A tyrosine on a loop of the target, an AraC effector-binding domain-containing protein, sits amid a site that combines hydrophobic side chains with acidic ones. A 67-residue helical minibinder lays its first helix along this site, with leucines and arginines gathered around that tyrosine. All structures and binding effects described here come from computation, not measurement.

Target sequence: MTFEFDFSEQEAQNIIAIRTRSAAQDLPQVLGKAFGTLLNYINEMGVQATGAPFVGYFNMDMQDLDIEVGFPVAEPLAEKGEIKPGTIPAGKQLSCLYKGPYSQIEPAYNAIMDYAAANNYAWTGACYEFYLNDPADTPESELLTKIVMLIK

Starting binder: SDVWILLLEIRLAFRFYGSDPEAMEEFFKSIEKDFNIDFESEEFQNDYGITYEDIIRMYEEFLKSLQ

Computed backbone of the complex, before any changes:
């Protein structure tokens, strides 16, 4: 599998999100609950997400990941309990598109990390996964996940 | 009920413990409890537009890919 990388400057993206902690093995349940809570809130507010659901990762401790589960939105929304308005910050981004099962995504992470090192891109420690197509309508080999590294 | 969330959760579970059938069985039981669903019921099929056999086939395809 070959990966194509995109390096660009991006404007800030408004989001509605839940920032929380999770061990890696708990992510399926934690993400499912958070996405469900967020989608109910978006529907309650009468708005629509402007892009794909995502998870941001802000550390590498697999027993205590610092994550942000969210949706892009056009305008900041009011907070409600654990649901907070926020942004994906403006700045430099390195991204690649992974096509395949979520279980086999690690070669894409290895490739983007190697590409960043080879090009002297300094990673901030923050990355995002965007789930671009609907897992209910998509065979596992055709799932699309965008990986975004925030660059210094 | 948004079926994409359920299927995202299931496919992410393959990523973290899909090679351990006991862990996957416990995960499926936890989903039934947390979402108050019965995967084998006609109500589930009507609400989600998929069957338990669809879910089992997805898991079996994942297991085959490990060999």
């Amino acid at each position: 599998m070959t990966f194509e990388f995109d390096f660009s400057e991006q404007e800030a993206q408004n989001i509605i999100a839940i920032r929380t902690r999770s061990a890696a093995q708990d992510l399926p349940q934690v993400l499912g609950k958070a996405f469900g809570t967020l989608l109910n809130y978006i529907n309650e507010m009468g708005v629509q997400a402007t892009g794909a659901p995502f998870v941001g990762y802000f550390n590498m401790d697999m027993q205590d990941l610092d994550i942000e589960v969210g949706f892009p939105v056009a305008e900041p929304l009011a907070e409600k309990g654990e649901i907070k308005p926020g942004t994906i910050p403006a700045g430099k981004q390195l991204s690649c598109l992974y096509k395949g099962p979520y279980s086999q995504i690690e070669p894409a992470y290895n490739a983007i990390m190697d590409y960043a090192a080879a090009n002297n891109y300094a990673w901030t420690g923050a990355c995002y996964e965007f789930y671009l197509n609907d897992p209910a309508d998509t065979p596992e080999s055709e799932l699309l996940t965008k990986i975004v590294m925030l660059i210094k | 009920s948004d079926v994409w969330i359920l299927l995202l959760e299931i496919r992410l579970a393959f990523r973290f413990y899909g090679s351990d059938p006991e862990a996957m069985e416990e995960f499926f039981k936890s989903i039934e409890k947390d979402f108050n669903i019965d995967f084998e019921s006609e109500e589930f099929q009507n609400d989600y537009g998929i069957t338990y056999e669809d879910i089992i086939r997805m898991y079996e395809e994942f297991l085959k890919s490990l060999q």

## Mutant 1

Arg15, on the binder's first helix, touches the target's Tyr102 and Ser103 and forms a salt bridge with its Glu129. What happens with tyrosine in place of Arg15?

Result: Predicted affinity is far lower, and no reliable binding pose emerges. Tyrosine probably cannot replace a flexible, positive side chain near the glutamate.

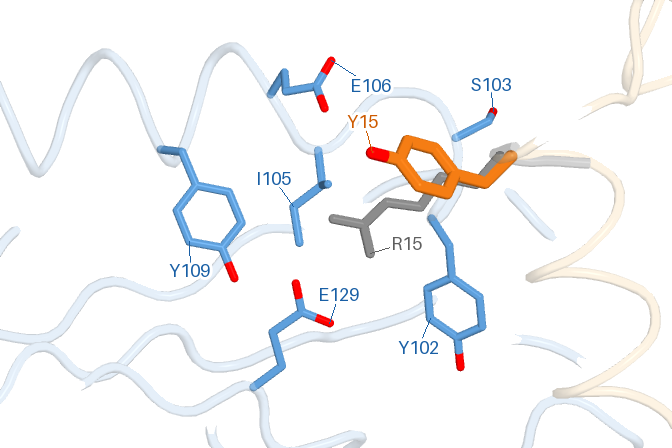
Tyrosine (orange) in place of Arg15 (gray), overlaid on the earlier pose, with target residues including Tyr102, Ser103 and Glu129 in blue. Here and below, any dashes link polar atoms that lie close in one sampled model; the text counts only contacts that most of the models share.

## Mutant 2

The binder's Trp4 nestles among the target's Phe35, Leu39, Pro53 and Phe71. How does leucine in place of Trp4 fare?

Result: The mutant is predicted to bind more weakly, and its placement is uncertain. Leucine is hydrophobic but likely too small to span this pocket.

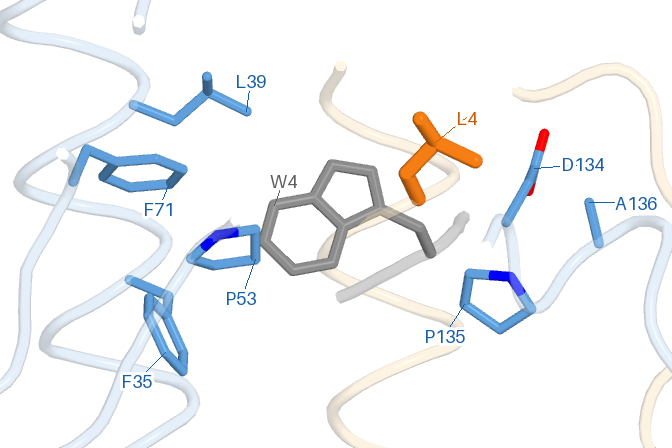
Leucine in place of Trp4, with target Phe35, Leu39, Pro53 and Phe71.

## Mutant 3

The binder's Leu8 lies against the target's aromatic Phe35, Tyr102 and Tyr131. What does phenylalanine in place of Leu8 do?

Result: Predicted affinity is higher, and this becomes the best design so far. Phe8 keeps those partners and adds target Leu31, suggesting that a ring fills the space more completely. Binder Leu12 and Phe16 also gain contacts, while Arg11 leaves target Leu143 and Tyr17 loses its hydrogen bond to target Gln29.

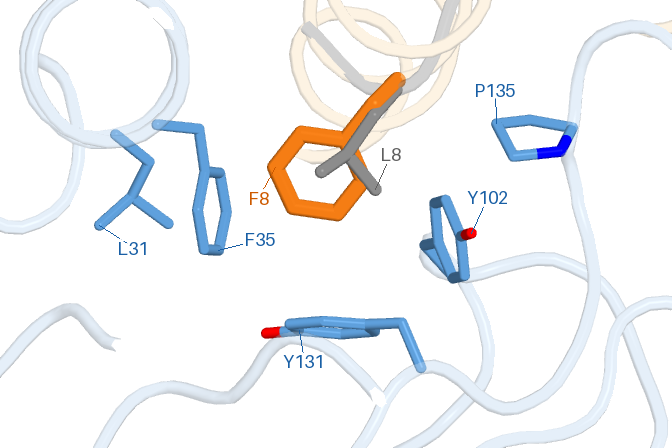
Phenylalanine in place of Leu8, with target Leu31, Phe35, Tyr102 and Tyr131.

## Mutant 4

The binder's Trp4 now touches target Pro135 as well as its hydrophobic pocket. What follows from serine in place of Trp4?

Result: Predicted affinity is lower. Ser4 hydrogen-bonds to target Asp134 but gives up the pocket, and the polar contact apparently cannot repay the lost burial.

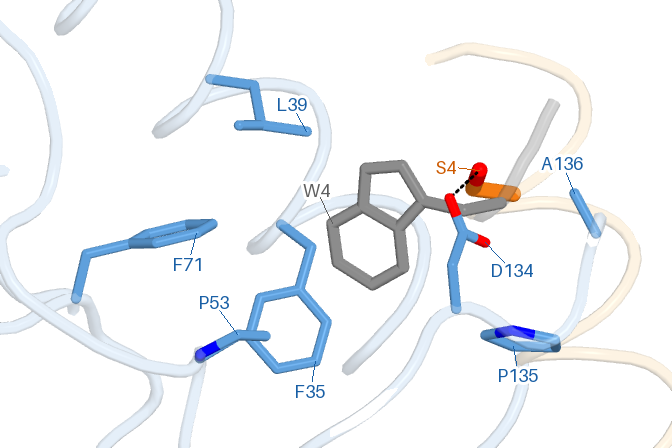
Serine in place of Trp4, with target Phe35, Phe71, Asp134 and Pro135.

## Mutant 5

The target's acidic Asp134 lies near the pocket holding binder Trp4. What is the effect of lysine in place of Trp4?

Result: This mutant is predicted to bind far more weakly and has no dependable pose. A slender, charged side chain probably suits the nonpolar pocket poorly, despite the nearby acid.

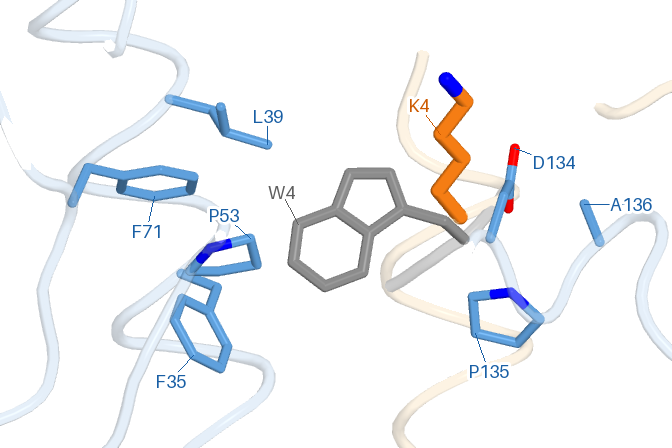
Lysine in place of Trp4, with target Phe35, Leu39, Phe71 and Asp134.

## Mutant 6

Phe62, on the binder's fourth helix, touches target Ser103. How does leucine in place of Phe62 compare?

Result: Predicted affinity is far lower, with no convincing pose. So modest a contact does not explain the drop; the ring may also support the binder's own fold.

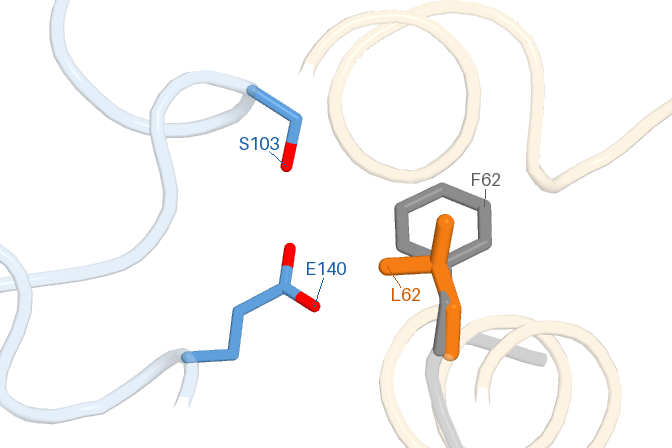
Leucine in place of Phe62, overlaid on the earlier pose, with target Ser103 and Glu140.

## Mutant 7

Phe27, on the binder's second helix, rests on target Pro28 and Gln29. What comes of tyrosine in place of Phe27?

Result: Predicted affinity is about the same, and Phe27 stays. Tyrosine meets the same residues, so the ring seems to do the work and the hydroxyl to add little.

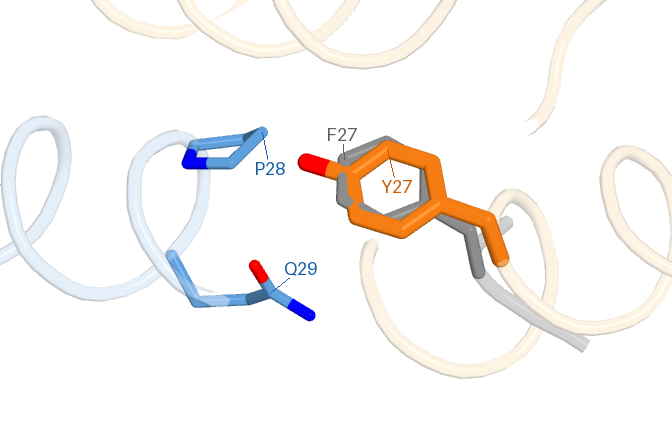
Tyrosine in place of Phe27, with target Pro28 and Gln29.

## Mutant 8

The binder's Phe8 sits among target Leu31, Phe35, Tyr102 and Tyr131. What happens with tryptophan in place of Phe8?

Result: The design is predicted to bind much more weakly and cannot be placed reliably. A space that favors phenylalanine over leucine is probably still too tight for a double ring.

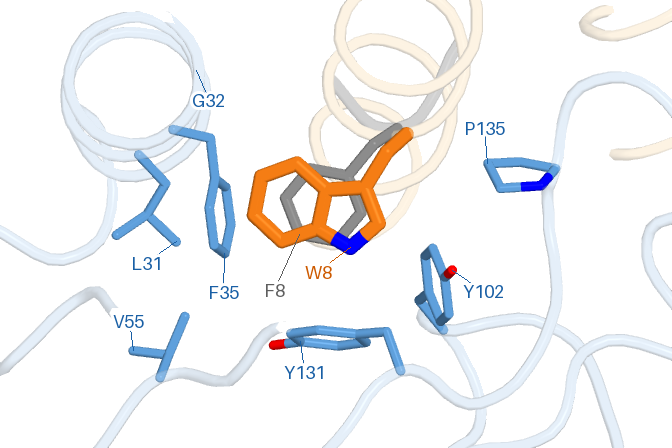
Tryptophan in place of Phe8, with target Leu31, Phe35, Tyr102 and Tyr131.

## Mutant 9

In the best design so far, binder Arg15 touches only target Ser103. How does valine in place of Arg15 fare?

Result: Predicted affinity is much lower, and the pose is unresolved. The Ser103 contact alone does not account for this. Valine lacks arginine's reach and charge and is less comfortable in a helix, any of which could contribute.

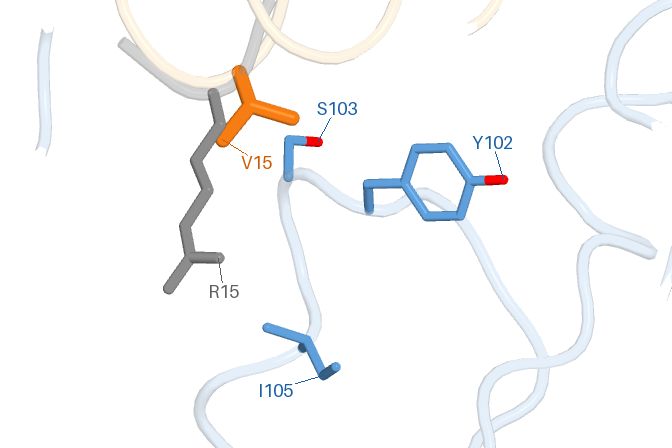
Valine in place of Arg15, overlaid on the earlier pose, with target Tyr102, Ser103 and Ile105.

## Mutant 10

Ser30, on the binder's second helix, makes no lasting contact with the target. What does alanine in place of Ser30 do?

Result: The mutant is predicted to bind more tightly, and the edit is kept alongside Phe8. Ala30 only grazes target Gln29, and some packing elsewhere is lost, so contacts do not explain the gain. Alanine may stabilize the helix.

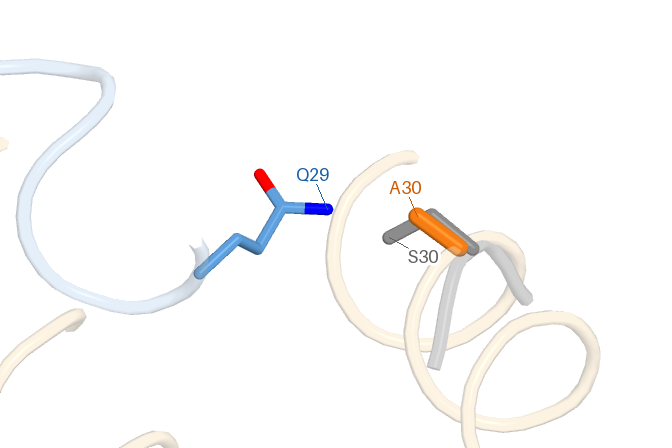
Alanine in place of Ser30, with target Gln29.

## Mutant 11

The binder's Arg11 now touches target Tyr102, forms a salt bridge with Glu140 and hydrogen-bonds to the backbone of Pro135 and Thr138. What follows from methionine in place of Arg11?

Result: Predicted affinity is far lower. Met11 lies against target Tyr102, Pro135 and Glu140 but makes neither the hydrogen bonds nor the salt bridge. Arginine's polar tip therefore seems to provide what packing alone cannot.

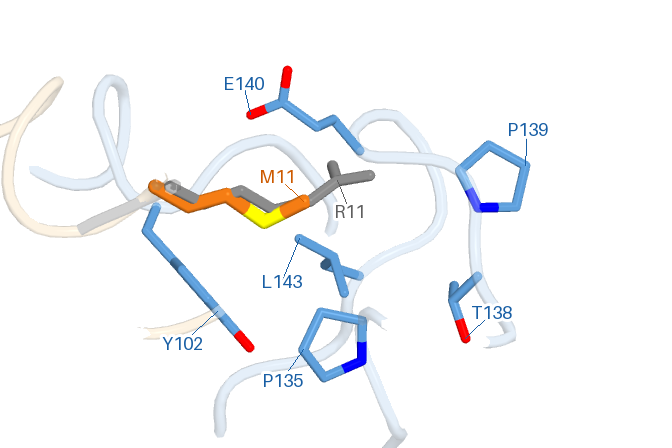
Methionine in place of Arg11, with target Tyr102, Pro135, Thr138 and Glu140.

## Mutant 12

The binder's Arg15 again pairs with target Glu129 and touches Tyr102 and Ser103. What about methionine in place of Arg15?

Result: It is predicted to bind far more weakly, without a trustworthy pose. Methionine is long and suits helices, yet fares like tyrosine and valine, which points to a need for arginine's charged, hydrogen-bonding end.

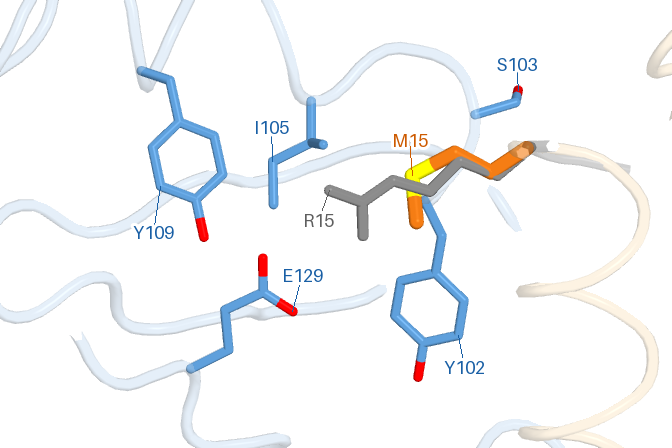
Methionine in place of Arg15, with target Tyr102, Ser103 and Glu129.

## Mutant 13

The binder's Leu7 leans on Pro135 and Ala136 in a target loop. What is the effect of glutamate in place of Leu7?

Result: Predicted affinity is much lower. Glu7 keeps both partners and packing appears elsewhere, so the contacts leave the drop unexplained. In this design, negative charge may be costly beside an acidic loop.

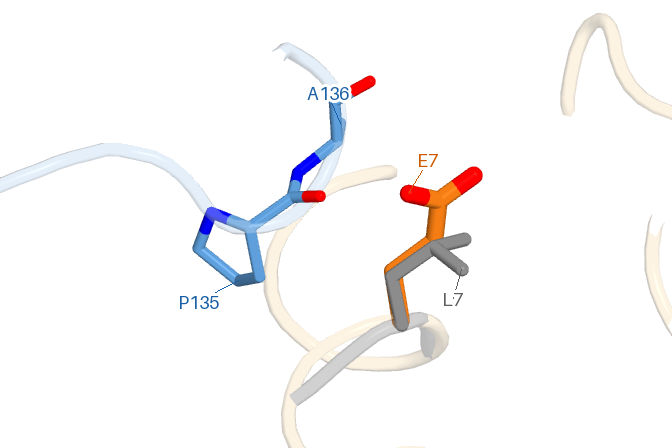
Glutamate in place of Leu7, with target Pro135 and Ala136.

## Mutant 14

Asp34, on the binder's second helix, just brushes target Gln29. How does glycine in place of Asp34 compare?

Result: The mutant is predicted to bind much more weakly. Gly34 has no persistent target contact, but there was little to lose. More likely, glycine's flexibility loosens the helix.

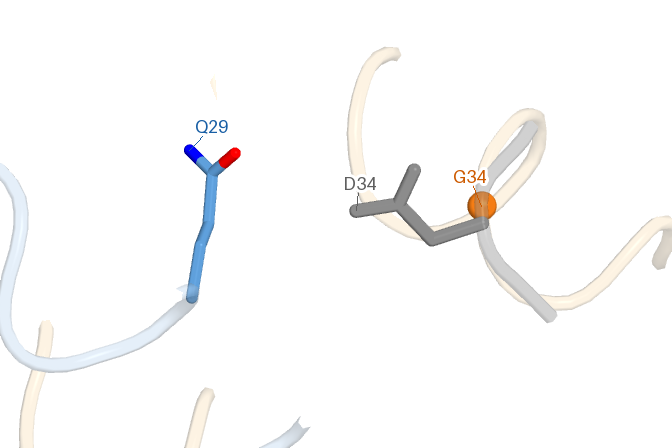
Glycine in place of Asp34, with target Gln29.

## Mutant 15

The binder's Phe16 covers Ala24, Leu27 and Pro28 on a helical stretch of the target. What happens with lysine in place of Phe16?

Result: Predicted affinity is far lower, and no clear pose is found. This nonpolar patch probably needs a broad hydrophobic partner and offers little to a charge.

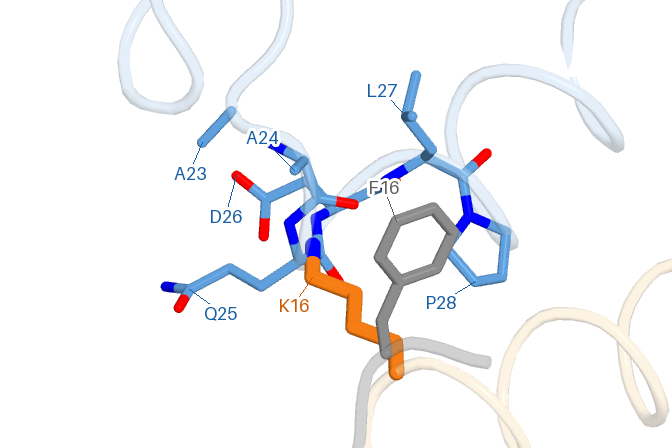
Lysine in place of Phe16, overlaid on the earlier pose, with target Ala24, Leu27 and Pro28.

## Mutant 16

The binder's own Phe35, on its second helix, has no regular contact with the target. What comes of arginine in place of Phe35?

Result: Predicted affinity is higher, so the edit joins Phe8 and Ala30. Arg35 does not engage the target steadily either. Binder Leu12 and Phe16 regain target Leu27 and Gln25, respectively, while Arg15 loses target Tyr102 and the Glu129 salt bridge. These mixed shifts give no clear explanation, and the benefit may be indirect.

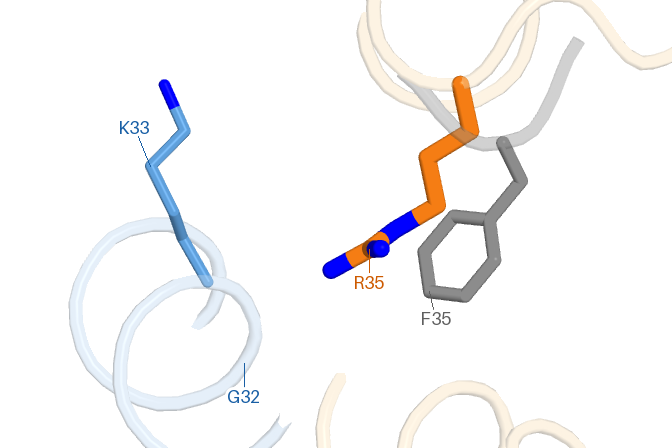
Arginine in place of binder Phe35, with target Gly32 and Lys33.

## Mutant 17

The binder's Tyr17 rests against target Gln25 and hydrogen-bonds to its backbone. What does isoleucine in place of Tyr17 do?

Result: The design is predicted to bind more tightly, and the edit is carried forward. Ile17 touches Gln25 without the hydrogen bond. Binder Arg15 recovers target Tyr102 and Glu129, and Leu12 shifts from target Leu27 to Leu31, so the smaller side chain may let the helix seat better.

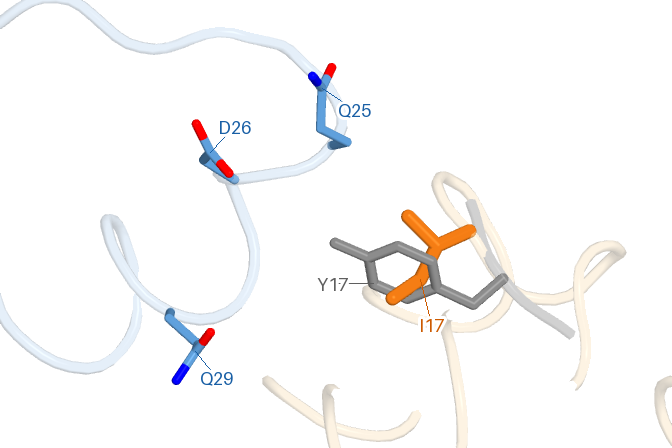
Isoleucine in place of Tyr17, with target Gln25, Asp26 and Gln29.

## Mutant 18

The binder's Trp4 still contacts target Phe35, Leu39, Pro53, Phe71 and Pro135. How does phenylalanine in place of Trp4 fare?

Result: Predicted affinity is lower. Phe4 lies against target Asp134 and Pro135 and leaves the pocket. An aromatic ring alone seems insufficient without tryptophan's size and shape.

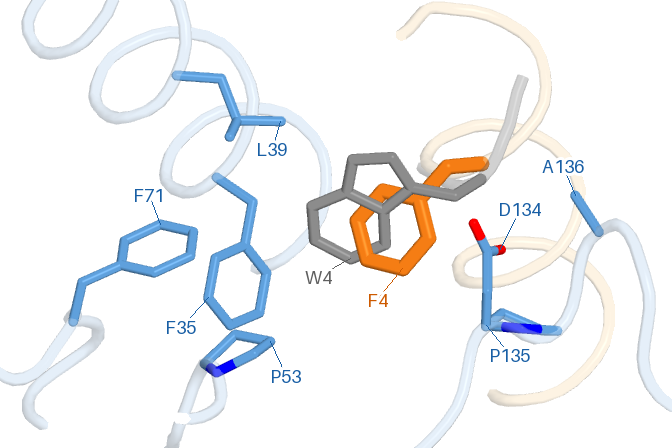
Phenylalanine in place of Trp4, with target Phe35, Phe71, Asp134 and Pro135.

## Mutant 19

With Arg35 and Ile17 in the binder, its Leu7 still meets target Pro135 and Ala136. What does glutamate in place of Leu7 do here?

Result: Predicted affinity is essentially unchanged, and Leu7 stays. Glu7 keeps both partners, just as in mutant 13, so these contacts do not explain the differing outcomes. The edit's cost apparently depends on the rest of the binder.

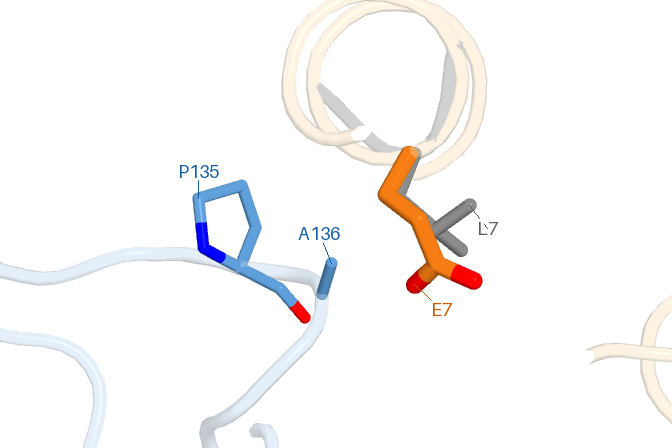
Glutamate in place of Leu7, with target Pro135 and Ala136.

## The design and its target

The best design overall is mutant 17, which is predicted to bind far more tightly than the start and has a confidently modelled interface. It carries phenylalanine in place of Leu8, alanine in place of Ser30, arginine in place of Phe35 and isoleucine in place of Tyr17.

Final binder: SDVWILLFEIRLAFRFIGSDPEAMEEFFKAIEKDRNIDFESEEFQNDYGITYEDIIRMYEEFLKSLQ

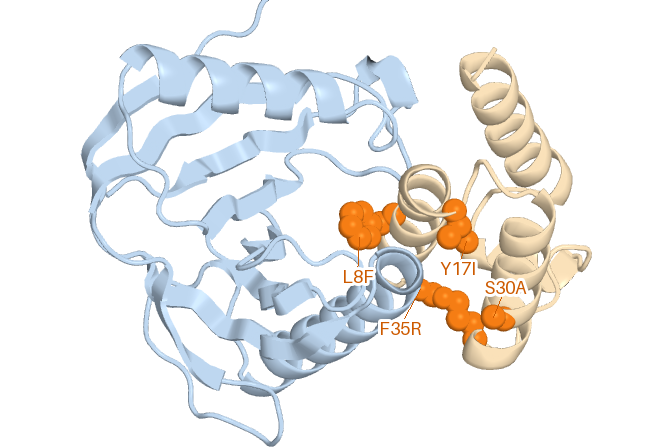
The final complex, with the target pale blue, the binder pale orange and side chains that differ from the start as orange spheres.

The predictions favor a binder whose first helix presents aromatic side chains sized to their sites: tryptophan at 4 for the pocket around target Phe35 and Phe71, phenylalanine at 8 against target Tyr102 and Tyr131, and phenylalanine at 16 over target Leu27 and Pro28. They also favor arginines at 11 and 15, flanking target Tyr102 and facing the Thr138 backbone, Glu140 and Glu129.

In supporting binder positions, they favor isoleucine at 17, alanine at 30, arginine at 35 and phenylalanine at 62. Position 27 accepts phenylalanine or tyrosine, and leucine is the safer choice at 7. They argue against shrinking position 4, overfilling position 8, putting lysine at 4 or 16, replacing Arg11 or Arg15 with a neutral side chain, and placing glycine at 34 in the second helix.